The target is the RNA-binding protein KhpA from Bacillota, or possibly one domain of it.

Target sequence: MEKLLIAMVEDLVDDKSAIRVTVDEPKEDGTVVYHLHVAPDDMGRVIGKQGRIAKAIRTIMRAGAVRYNQKVMVEID

Starting nanobody (VHH), numbered sequentially along the chain: EVQLVESGGGQVETGGSLRLSCQASGSTSNIIFMAWFRQRPGKEREFVATIVLSSGLTTYGSSVKGRFTISRDNAKSTVYLQMNSLKPEDTAVYYCYAITSSGESWGQGTQVTVSS

Backbone model:
């Protein structure tokens, strides 16, 4: 799942070297939080108009994680 | 901007196969990833499959795991959804979806009907 998130974001940003993904320990309900960090100037590109790009990324990550019995949240900061 | 046109929908018997195509036109070099979603009768639109065009990385929704395959032909700006072992529950309108550097695009949808 981490590799997929990076691949989706790499082509959205100007500064690929600033991309960082960290993964928290699972929460008590089994949810895994992926933290996506991008350069400040790239935040708008990842979020998209009205948050539509971020919503699509979250939907795809959530759906892909179900095959591994994992609940996923993506935080973009 | 990018326009998406789906094709290949139709009626097929249970256990059969269909191949959907989605051809992109316009600013296709800006496309980051493409996906298939579907809307079953009385249900919300749900994720089916995605492919990142630069890397070829894919993922699938759990309901289609092992039966559907997404693929790409970057030279034609086209993605395909090969649907095997079709079930009546796969009856839905299938939508092509693309994310570009400037936004998202949806196709108009193609109907797939699986009869027993």
């Amino acid at each position: 799942m981490e590799k997929l998130l990076i691949a989706m974001v790499e082509d959205l940003v100007d500064d690929k070297s600033a991309i960082r993904v960290t993964v928290d320990e699972p929460k008590e309900d089994g949810t895994v939080v992926y933290h996506l960090h991008v350069a400040p100037d790239d935040m708008g590109r990842v979020i998209g108009k009205q948050g539509r790009i971020a919503k699509a990324i979250r939907t795809i990550m959530r759906a892909g994680a179900v095959r591994y019995n994992q609940k996923v949240m993506v935080e973009i900061d | 901007e990018v326009q998406l046109v789906e094709s290949g929908g139709g009626q097929v018997e249970t256990g059969g196969s269909l191949r959907l195509s989605c051809q992109a036109s316009g600013s296709t070099s800006n496309i980051i990833f493409m996906a298939w979603f579907r809307q079953r009768p009385g249900k919300e639109r749900e994720f089916v499959a995605t492919i990142v065009l630069s890397s070829g990385l894919t993922t699938y929704g759990s309901s289609v795991k092992g039966r559907f395959t997404i693929s790409r032909d970057n030279a034609k700006s086209t993605v395909y959804l090969q649907m095997n072992s079709l079930k009546p529950e796969d009856t839905a309108v299938y939508y092509c979806y693309a994310i570009t550097s400037s936004g998202e695009s949806w196709g108009q949808g193609t109907q797939v009907t699986v009869s027993s």

All structures here are computed, so every effect on binding is a prediction rather than a measurement.

The first variant makes Leu57→Ile in the binder's CDR2, where leucine rests against the target's helical Lys3 and Leu4. The predicted grip on the target neither tightens nor loosens. Isoleucine reaches the same residues, and the binder's Lys65 now meets target Arg67. This spot seems to accept either branching pattern, and the starting design remains the incumbent.

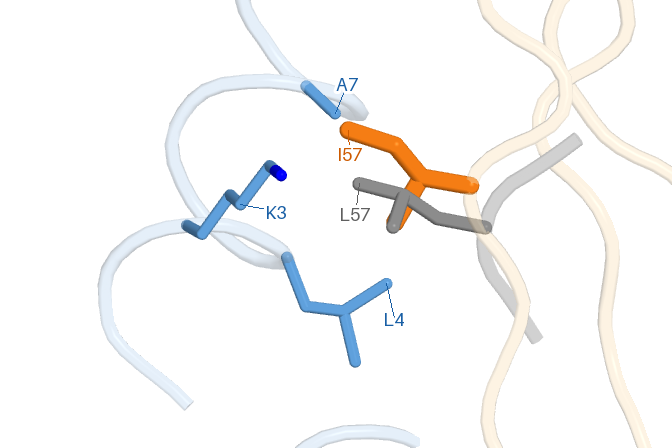
Leu57→Ile beside target Lys3, Leu4 and Ala7, with the old side chain gray, the new one orange and target residues blue. The close-ups each come from a single predicted structure, whose polar contacts are dashed; only those that persist from model to model count as bonds in the text.

Phe33→Tyr adds a hydroxyl to a CDR1 ring that lies against target Met8 and Ile60. The modelled bond with the target is far weaker than in the incumbent. The variant cannot be placed reliably, so its contacts are unknown. Plausibly, the hydroxyl points into a nonpolar patch, where it would shed water without finding a hydrogen-bond partner.

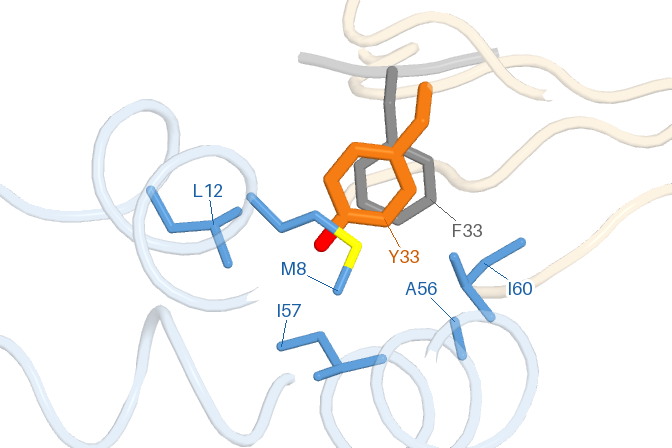
Phe33→Tyr with target Met8, Leu12, Ala56, Ile57 and Ile60.

Gly103→Ser and Glu104→Ser come together in CDR3. The glycine grazes target Ile53, while the glutamate leans on target Arg52 and forms a salt bridge with it. The result is a predicted loss of affinity. No dependable binding geometry emerges. Losing the charge pair or the glycine's flexibility could each be responsible.

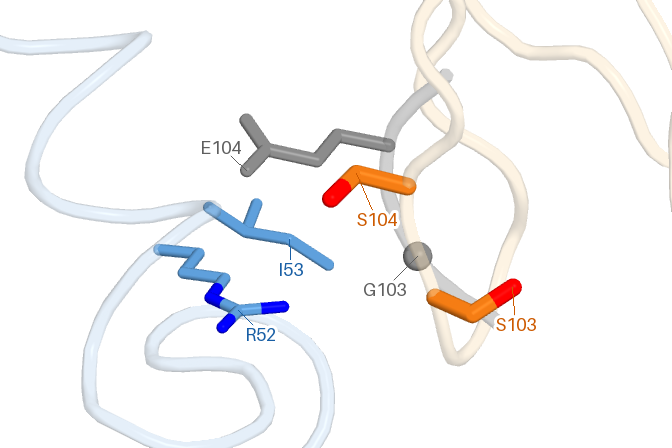
Gly103→Ser and Glu104→Ser near target Arg52 and Ile53.

Tyr97→Val replaces the CDR3 ring that covers target Ala56. The computed grip loosens. The binding mode is uncertain, but valine is probably too short to reach the alanine, and the starting interface may have too little support elsewhere to compensate.

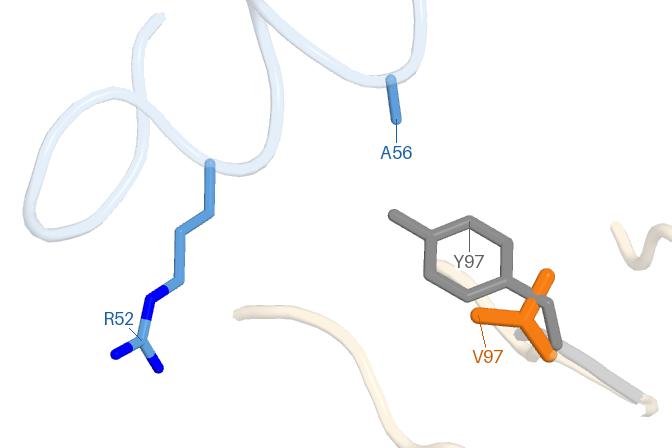
Tyr97→Val, laid onto the earlier design's pose, with target Arg52 and Ala56.

The next variant pairs Thr50→Leu in CDR2 with Ile99→Leu in CDR3. The threonine touches target Ile60, and the isoleucine sits against target Ile53 and Ala56. The bond is predicted to be weaker than the incumbent's. The model settles on no clear placement. Both new side chains are nonpolar, so a poor shape match is a reasonable guess, though either could be at fault.

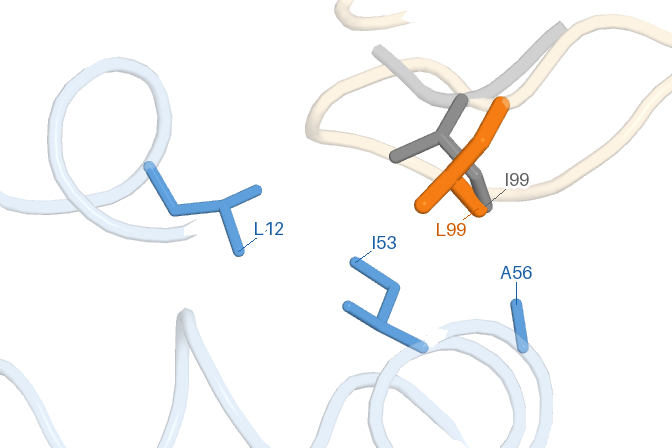
Ile99→Leu with target Leu12, Ile53 and Ala56.

Thr59→Ser and Tyr97→Ser shrink two binder side chains: the CDR2 threonine that meets target Leu4 and Gly64, and the tyrosine over target Ala56. Predicted affinity falls. The new contacts cannot be read with confidence. Both mutations remove nonpolar surface, which may leave the target's helices less well covered.

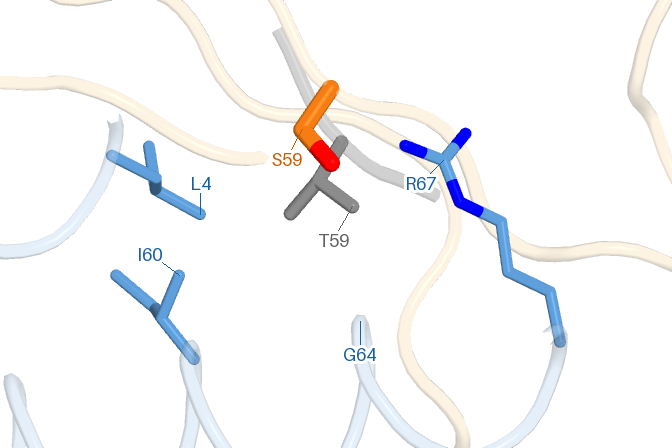
Thr59→Ser with target Leu4, Ile60, Gly64 and Arg67.

Thr50→Ser and Val52→Lys alter CDR2 residues that contact target Ile60 and Ala7, respectively. The modelled grip loosens sharply. There is no trustworthy arrangement to inspect. A long, charged lysine may fit badly where valine meets a small alanine, and serine gives up a methyl group near the target's Ile60, but their effects cannot be separated.

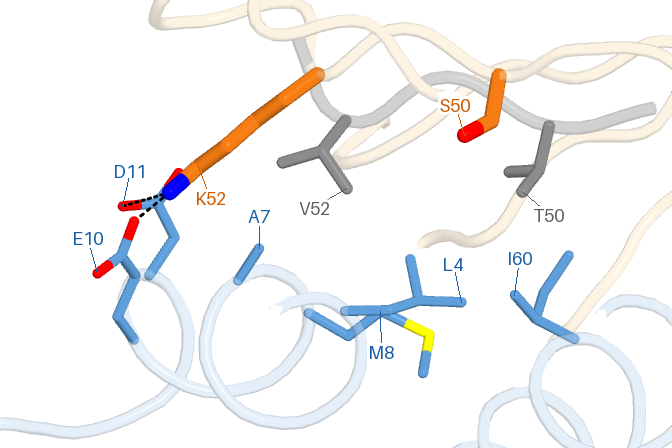
Thr50→Ser and Val52→Lys among target Leu4, Ala7, Met8, Glu10, Asp11 and Ile60.

Phe33→Trp and Thr50→Gln enlarge the binder residues that both touch target Ile60, with the phenylalanine also against target Met8. The predicted bond is stronger than in the incumbent, and both mutations are carried forward. Tryptophan keeps the ring's contacts and adds a hydrogen bond to the Met8 backbone, while glutamine still lies along Ile60. The binder's Thr59 gains target Ile60, and its Ile99 gains target Leu12. Its framework Phe37 leaves target Thr59, and its Ser54 loses a hydrogen bond to target Asp11. The larger pair probably fills the space over the helices better, though neither mutation can be credited alone.

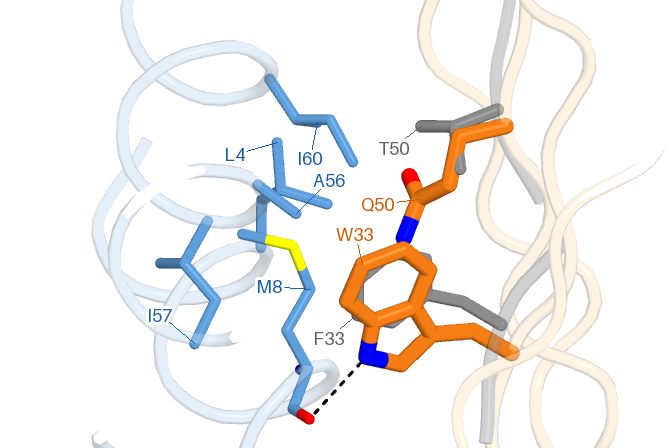
Phe33→Trp and Thr50→Gln against target Leu4, Met8, Ala56, Ile57 and Ile60.

Tyr97→Asn and Ser101→Arg change CDR3, where the tyrosine covers target Ala56 and the serine only brushes target Leu12. The outcome is a predicted affinity gain, making this variant the incumbent. Asn97 has no lasting contact. Arg101 hydrogen-bonds to the backbone of target Asp11, Leu12 and Val13 and forms a salt bridge with Asp14, despite the target's positive Arg45 nearby. Here a helix ends in a loop, and its exposed carbonyls should suit a positive hydrogen-bond donor.

Elsewhere, the binder's Ser54 regains its bond to target Asp11, and Trp33 trades its hydrogen bond for contact with target Ile57. The binder's Ile99 and Glu104 ease away from target Leu12 and Arg52, respectively.

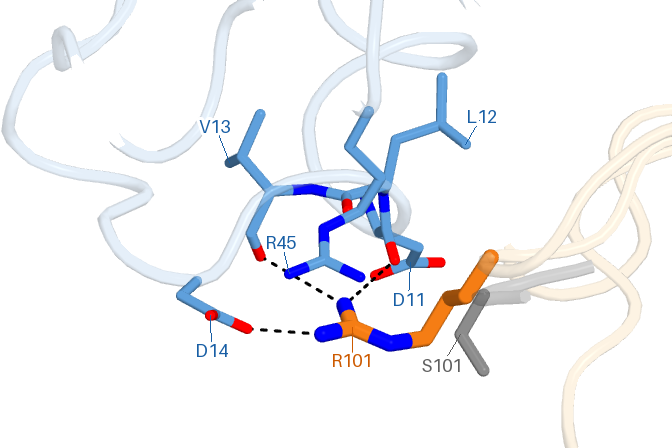
Ser101→Arg with target Asp11, Leu12, Val13, Asp14 and Arg45.

Asn97→Tyr restores the original ring at a binder position now making no consistent contact. The computed grip is essentially unchanged, so Asn97 stays. Tyrosine covers target Ala56 again, and the accompanying shifts at binder Trp33, Ser54, Ile99 and Glu104 reverse. This points to Arg101 as the source of the preceding gain, and suggests that the ring is dispensable in this better-anchored design.

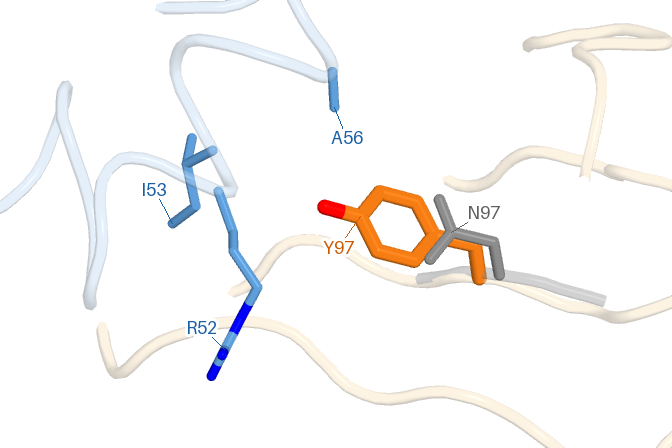
Asn97→Tyr with target Arg52, Ile53 and Ala56.

Arg101→Pro and Gly103→Ala replace the CDR3 arginine bonded to the target's Asp11–Asp14 stretch and the glycine that skims target Ile53. The bond with the target is expected to be much weaker than the incumbent's. Proline makes only glancing contact with target Asp11, Leu12, Arg45 and Ile53, alanine adds nothing, and the binder's Val52 leaves target Ala7. Losing the arginine's hydrogen bonds and salt bridge is the likeliest cause, although both mutations could also stiffen the loop.

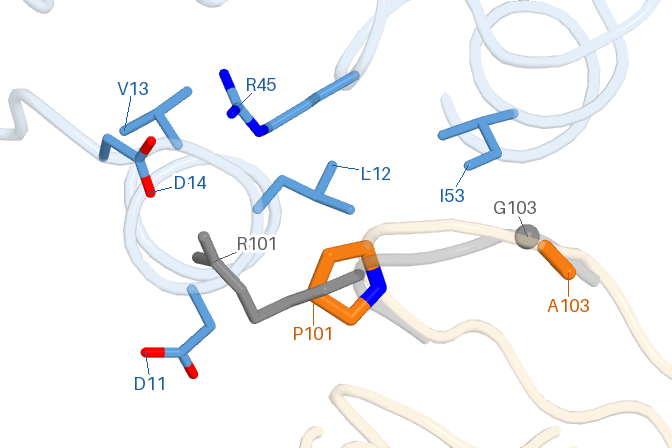
Arg101→Pro and Gly103→Ala near target Asp11, Leu12, Val13, Asp14, Arg45 and Ile53.

Ile32→Val trims one carbon from a CDR1 side chain nestled against target Asp11 and Leu12. Predicted affinity rises, and Val32 joins the incumbent. Valine touches the same residues, so the contacts do not explain the gain. A smaller side chain may simply sit more comfortably there.

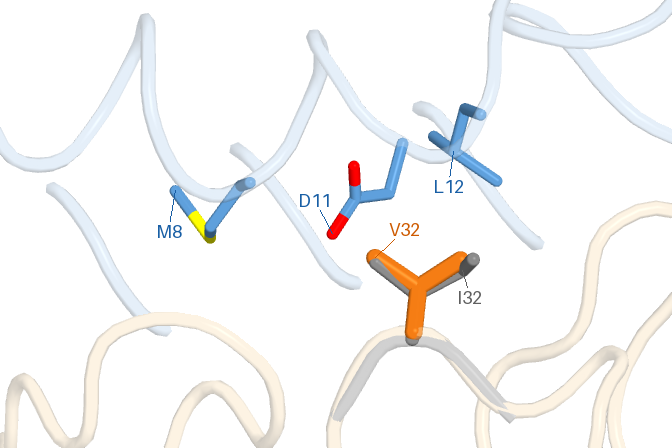
Ile32→Val with target Met8, Asp11 and Leu12.

Ser54→Asn and Thr59→Asn put amides into CDR2. The serine hydrogen-bonds to target Asp11, and the threonine now lies against target Ile60 and Ala63. The predicted grip loosens. Asn54 keeps the hydrogen bond and presses closer to Asp11. Asn59 contacts target Leu4 and bonds to the Ile60 backbone, giving up the threonine's nonpolar contacts. Meanwhile, the binder's Arg101 loses hydrogen bonds to target Leu12 and Arg45. The new interactions apparently fail to repay these losses.

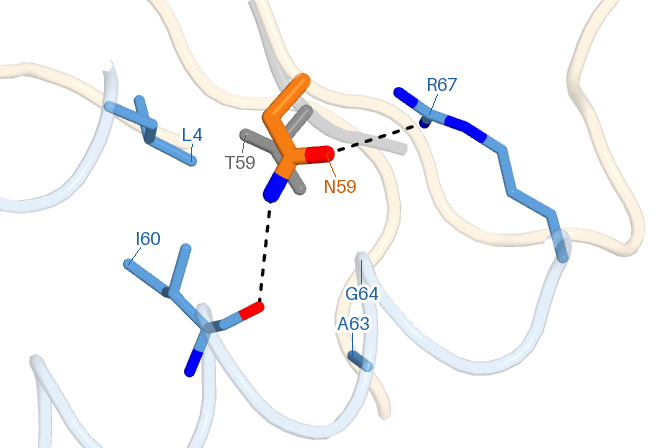
Thr59→Asn with target Leu4, Ile60, Ala63, Gly64 and Arg67.

Another variant combines Ser54→Asn, at the hydrogen bond to target Asp11, with Glu104→Tyr, at a CDR3 residue now only skirting target Arg52 and Ile53. The modelled bond is weaker than in the incumbent. Asn54 again bonds to Asp11, and Tyr104 both lies against Arg52 and hydrogen-bonds to it. The binder's Trp33 swaps its contact with target Ile57 for a bond to the Met8 backbone. These contacts offer no clear explanation. Asn54 is common to this setback and the previous one, but is never tested alone.

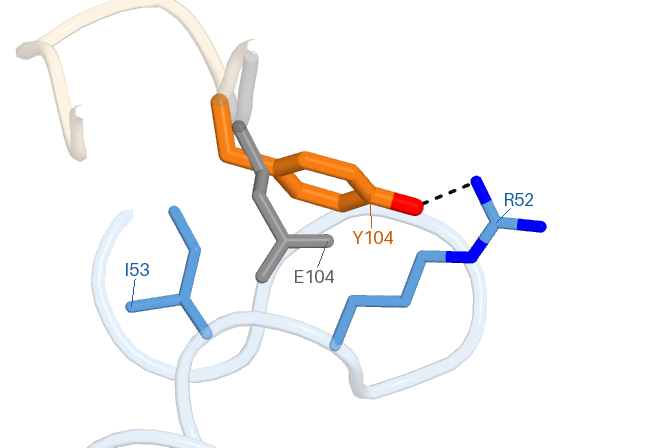
Glu104→Tyr beside target Arg52 and Ile53.

Arg101→Asp reverses the charge of the binder residue that bonds to the target's Asp11–Val13 backbone, pairs with Asp14 and also contacts Leu12 and Arg45. The predicted loss of affinity is large. Aspartate scarcely reaches Leu12 and Arg45. It is short, cannot donate the same hydrogen bonds and should repel Asp14. Any attraction to the target's Arg45 seems insufficient to compensate.

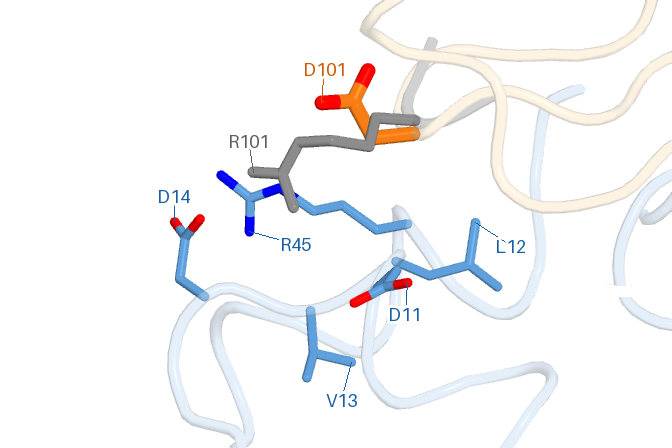
Arg101→Asp with target Asp11, Leu12, Val13, Asp14 and Arg45.

Gln50→Tyr places a ring where the CDR2 glutamine runs along target Ile60. The computed grip loosens greatly. Tyrosine touches target Met8 as well as Ile60, but the binder's Trp33 loses target Ile57 and its Val52 loses target Ala7. The rigid ring probably crowds its neighbors off the surface.

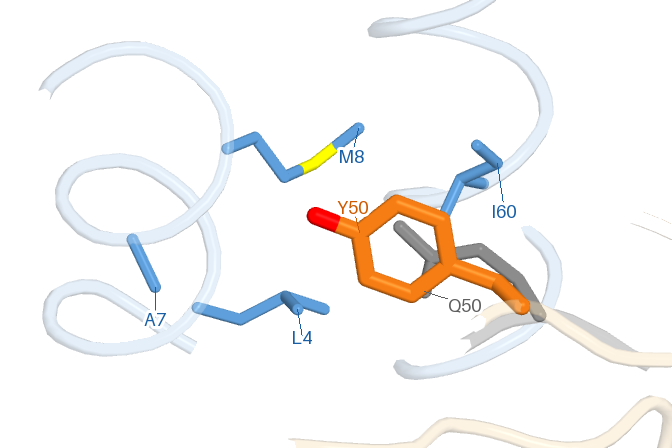
Gln50→Tyr with target Leu4, Ala7, Met8 and Ile60.

Gln50→Val and Ile99→Tyr change the binder's contact with target Ile60 and its CDR3 contact with target Ile53 and Ala56. The predicted bond is far weaker than the incumbent's. Valine still meets Ile60, but tyrosine retains only Ala56. The binder's Thr59 moves from target Ile60 and Ala63 to Leu4, and Arg101 loses its hydrogen bond to target Leu12. Binder Val52 and Lys65 pick up target Met8 and Arg67, respectively. Such scattered changes suggest that the whole binder is seated differently, and either mutation could be the cause.

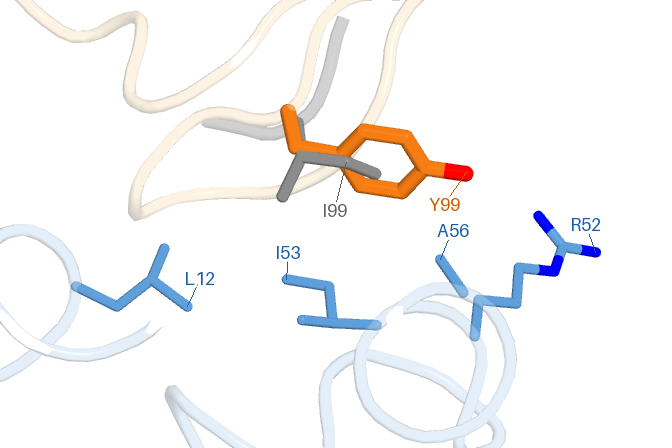
Ile99→Tyr with target Leu12, Arg52, Ile53 and Ala56.

The best design overall carries Ile32→Val, Phe33→Trp, Thr50→Gln, Tyr97→Asn and Ser101→Arg. It is predicted to bind far better than the starting nanobody, with moderate confidence in the modelled interface.

Final sequence: EVQLVESGGGQVETGGSLRLSCQASGSTSNIVWMAWFRQRPGKEREFVAQIVLSSGLTTYGSSVKGRFTISRDNAKSTVYLQMNSLKPEDTAVYYCNAITRSGESWGQGTQVTVSS

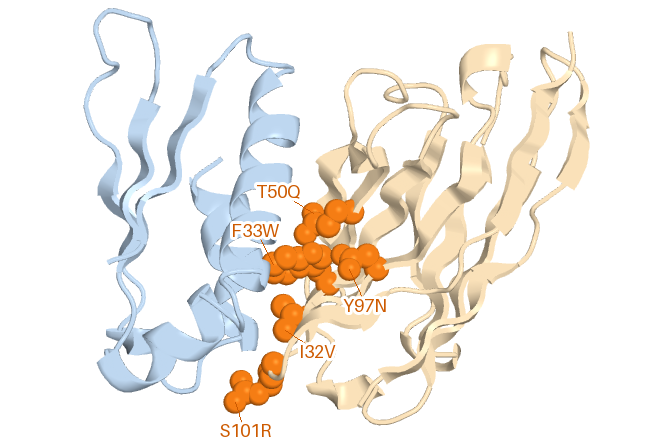
The final complex, with the target pale blue, the binder pale orange and the side chains that differ from the start as orange spheres.

The predictions favor a binder that closely covers KhpA's nonpolar helical face and anchors itself at the adjoining loop. The clearest preference is for arginine at binder position 101, long enough to reach the target's Asp11–Val13 backbone and Asp14. On the helices, they favor Trp33 over target Met8, Ala56, Ile57 and Ile60, together with a slender, flexible Gln50 along Ile60. A compact valine at binder position 32 suits target Asp11 and Leu12.

The supporting binder residues worth keeping are Val52 against target Ala7, Ser54 bonded to target Asp11, Thr59 against target Ile60 and Ala63, and Ile99 against target Ile53 and Ala56, although their replacements appear only in pairs of mutations. Framework Phe47, never varied, covers target Thr59, Ile60 and Ala63. Binder position 57 accepts leucine or isoleucine, and position 97 accepts asparagine or tyrosine in the Arg101 design.

The predictions argue most directly against tyrosine at binder position 33 or 50 and aspartate at 101, and less directly against proline at 101 or lysine at 52. They give little reason to add a contact if it unseats the existing packing or the arginine anchor.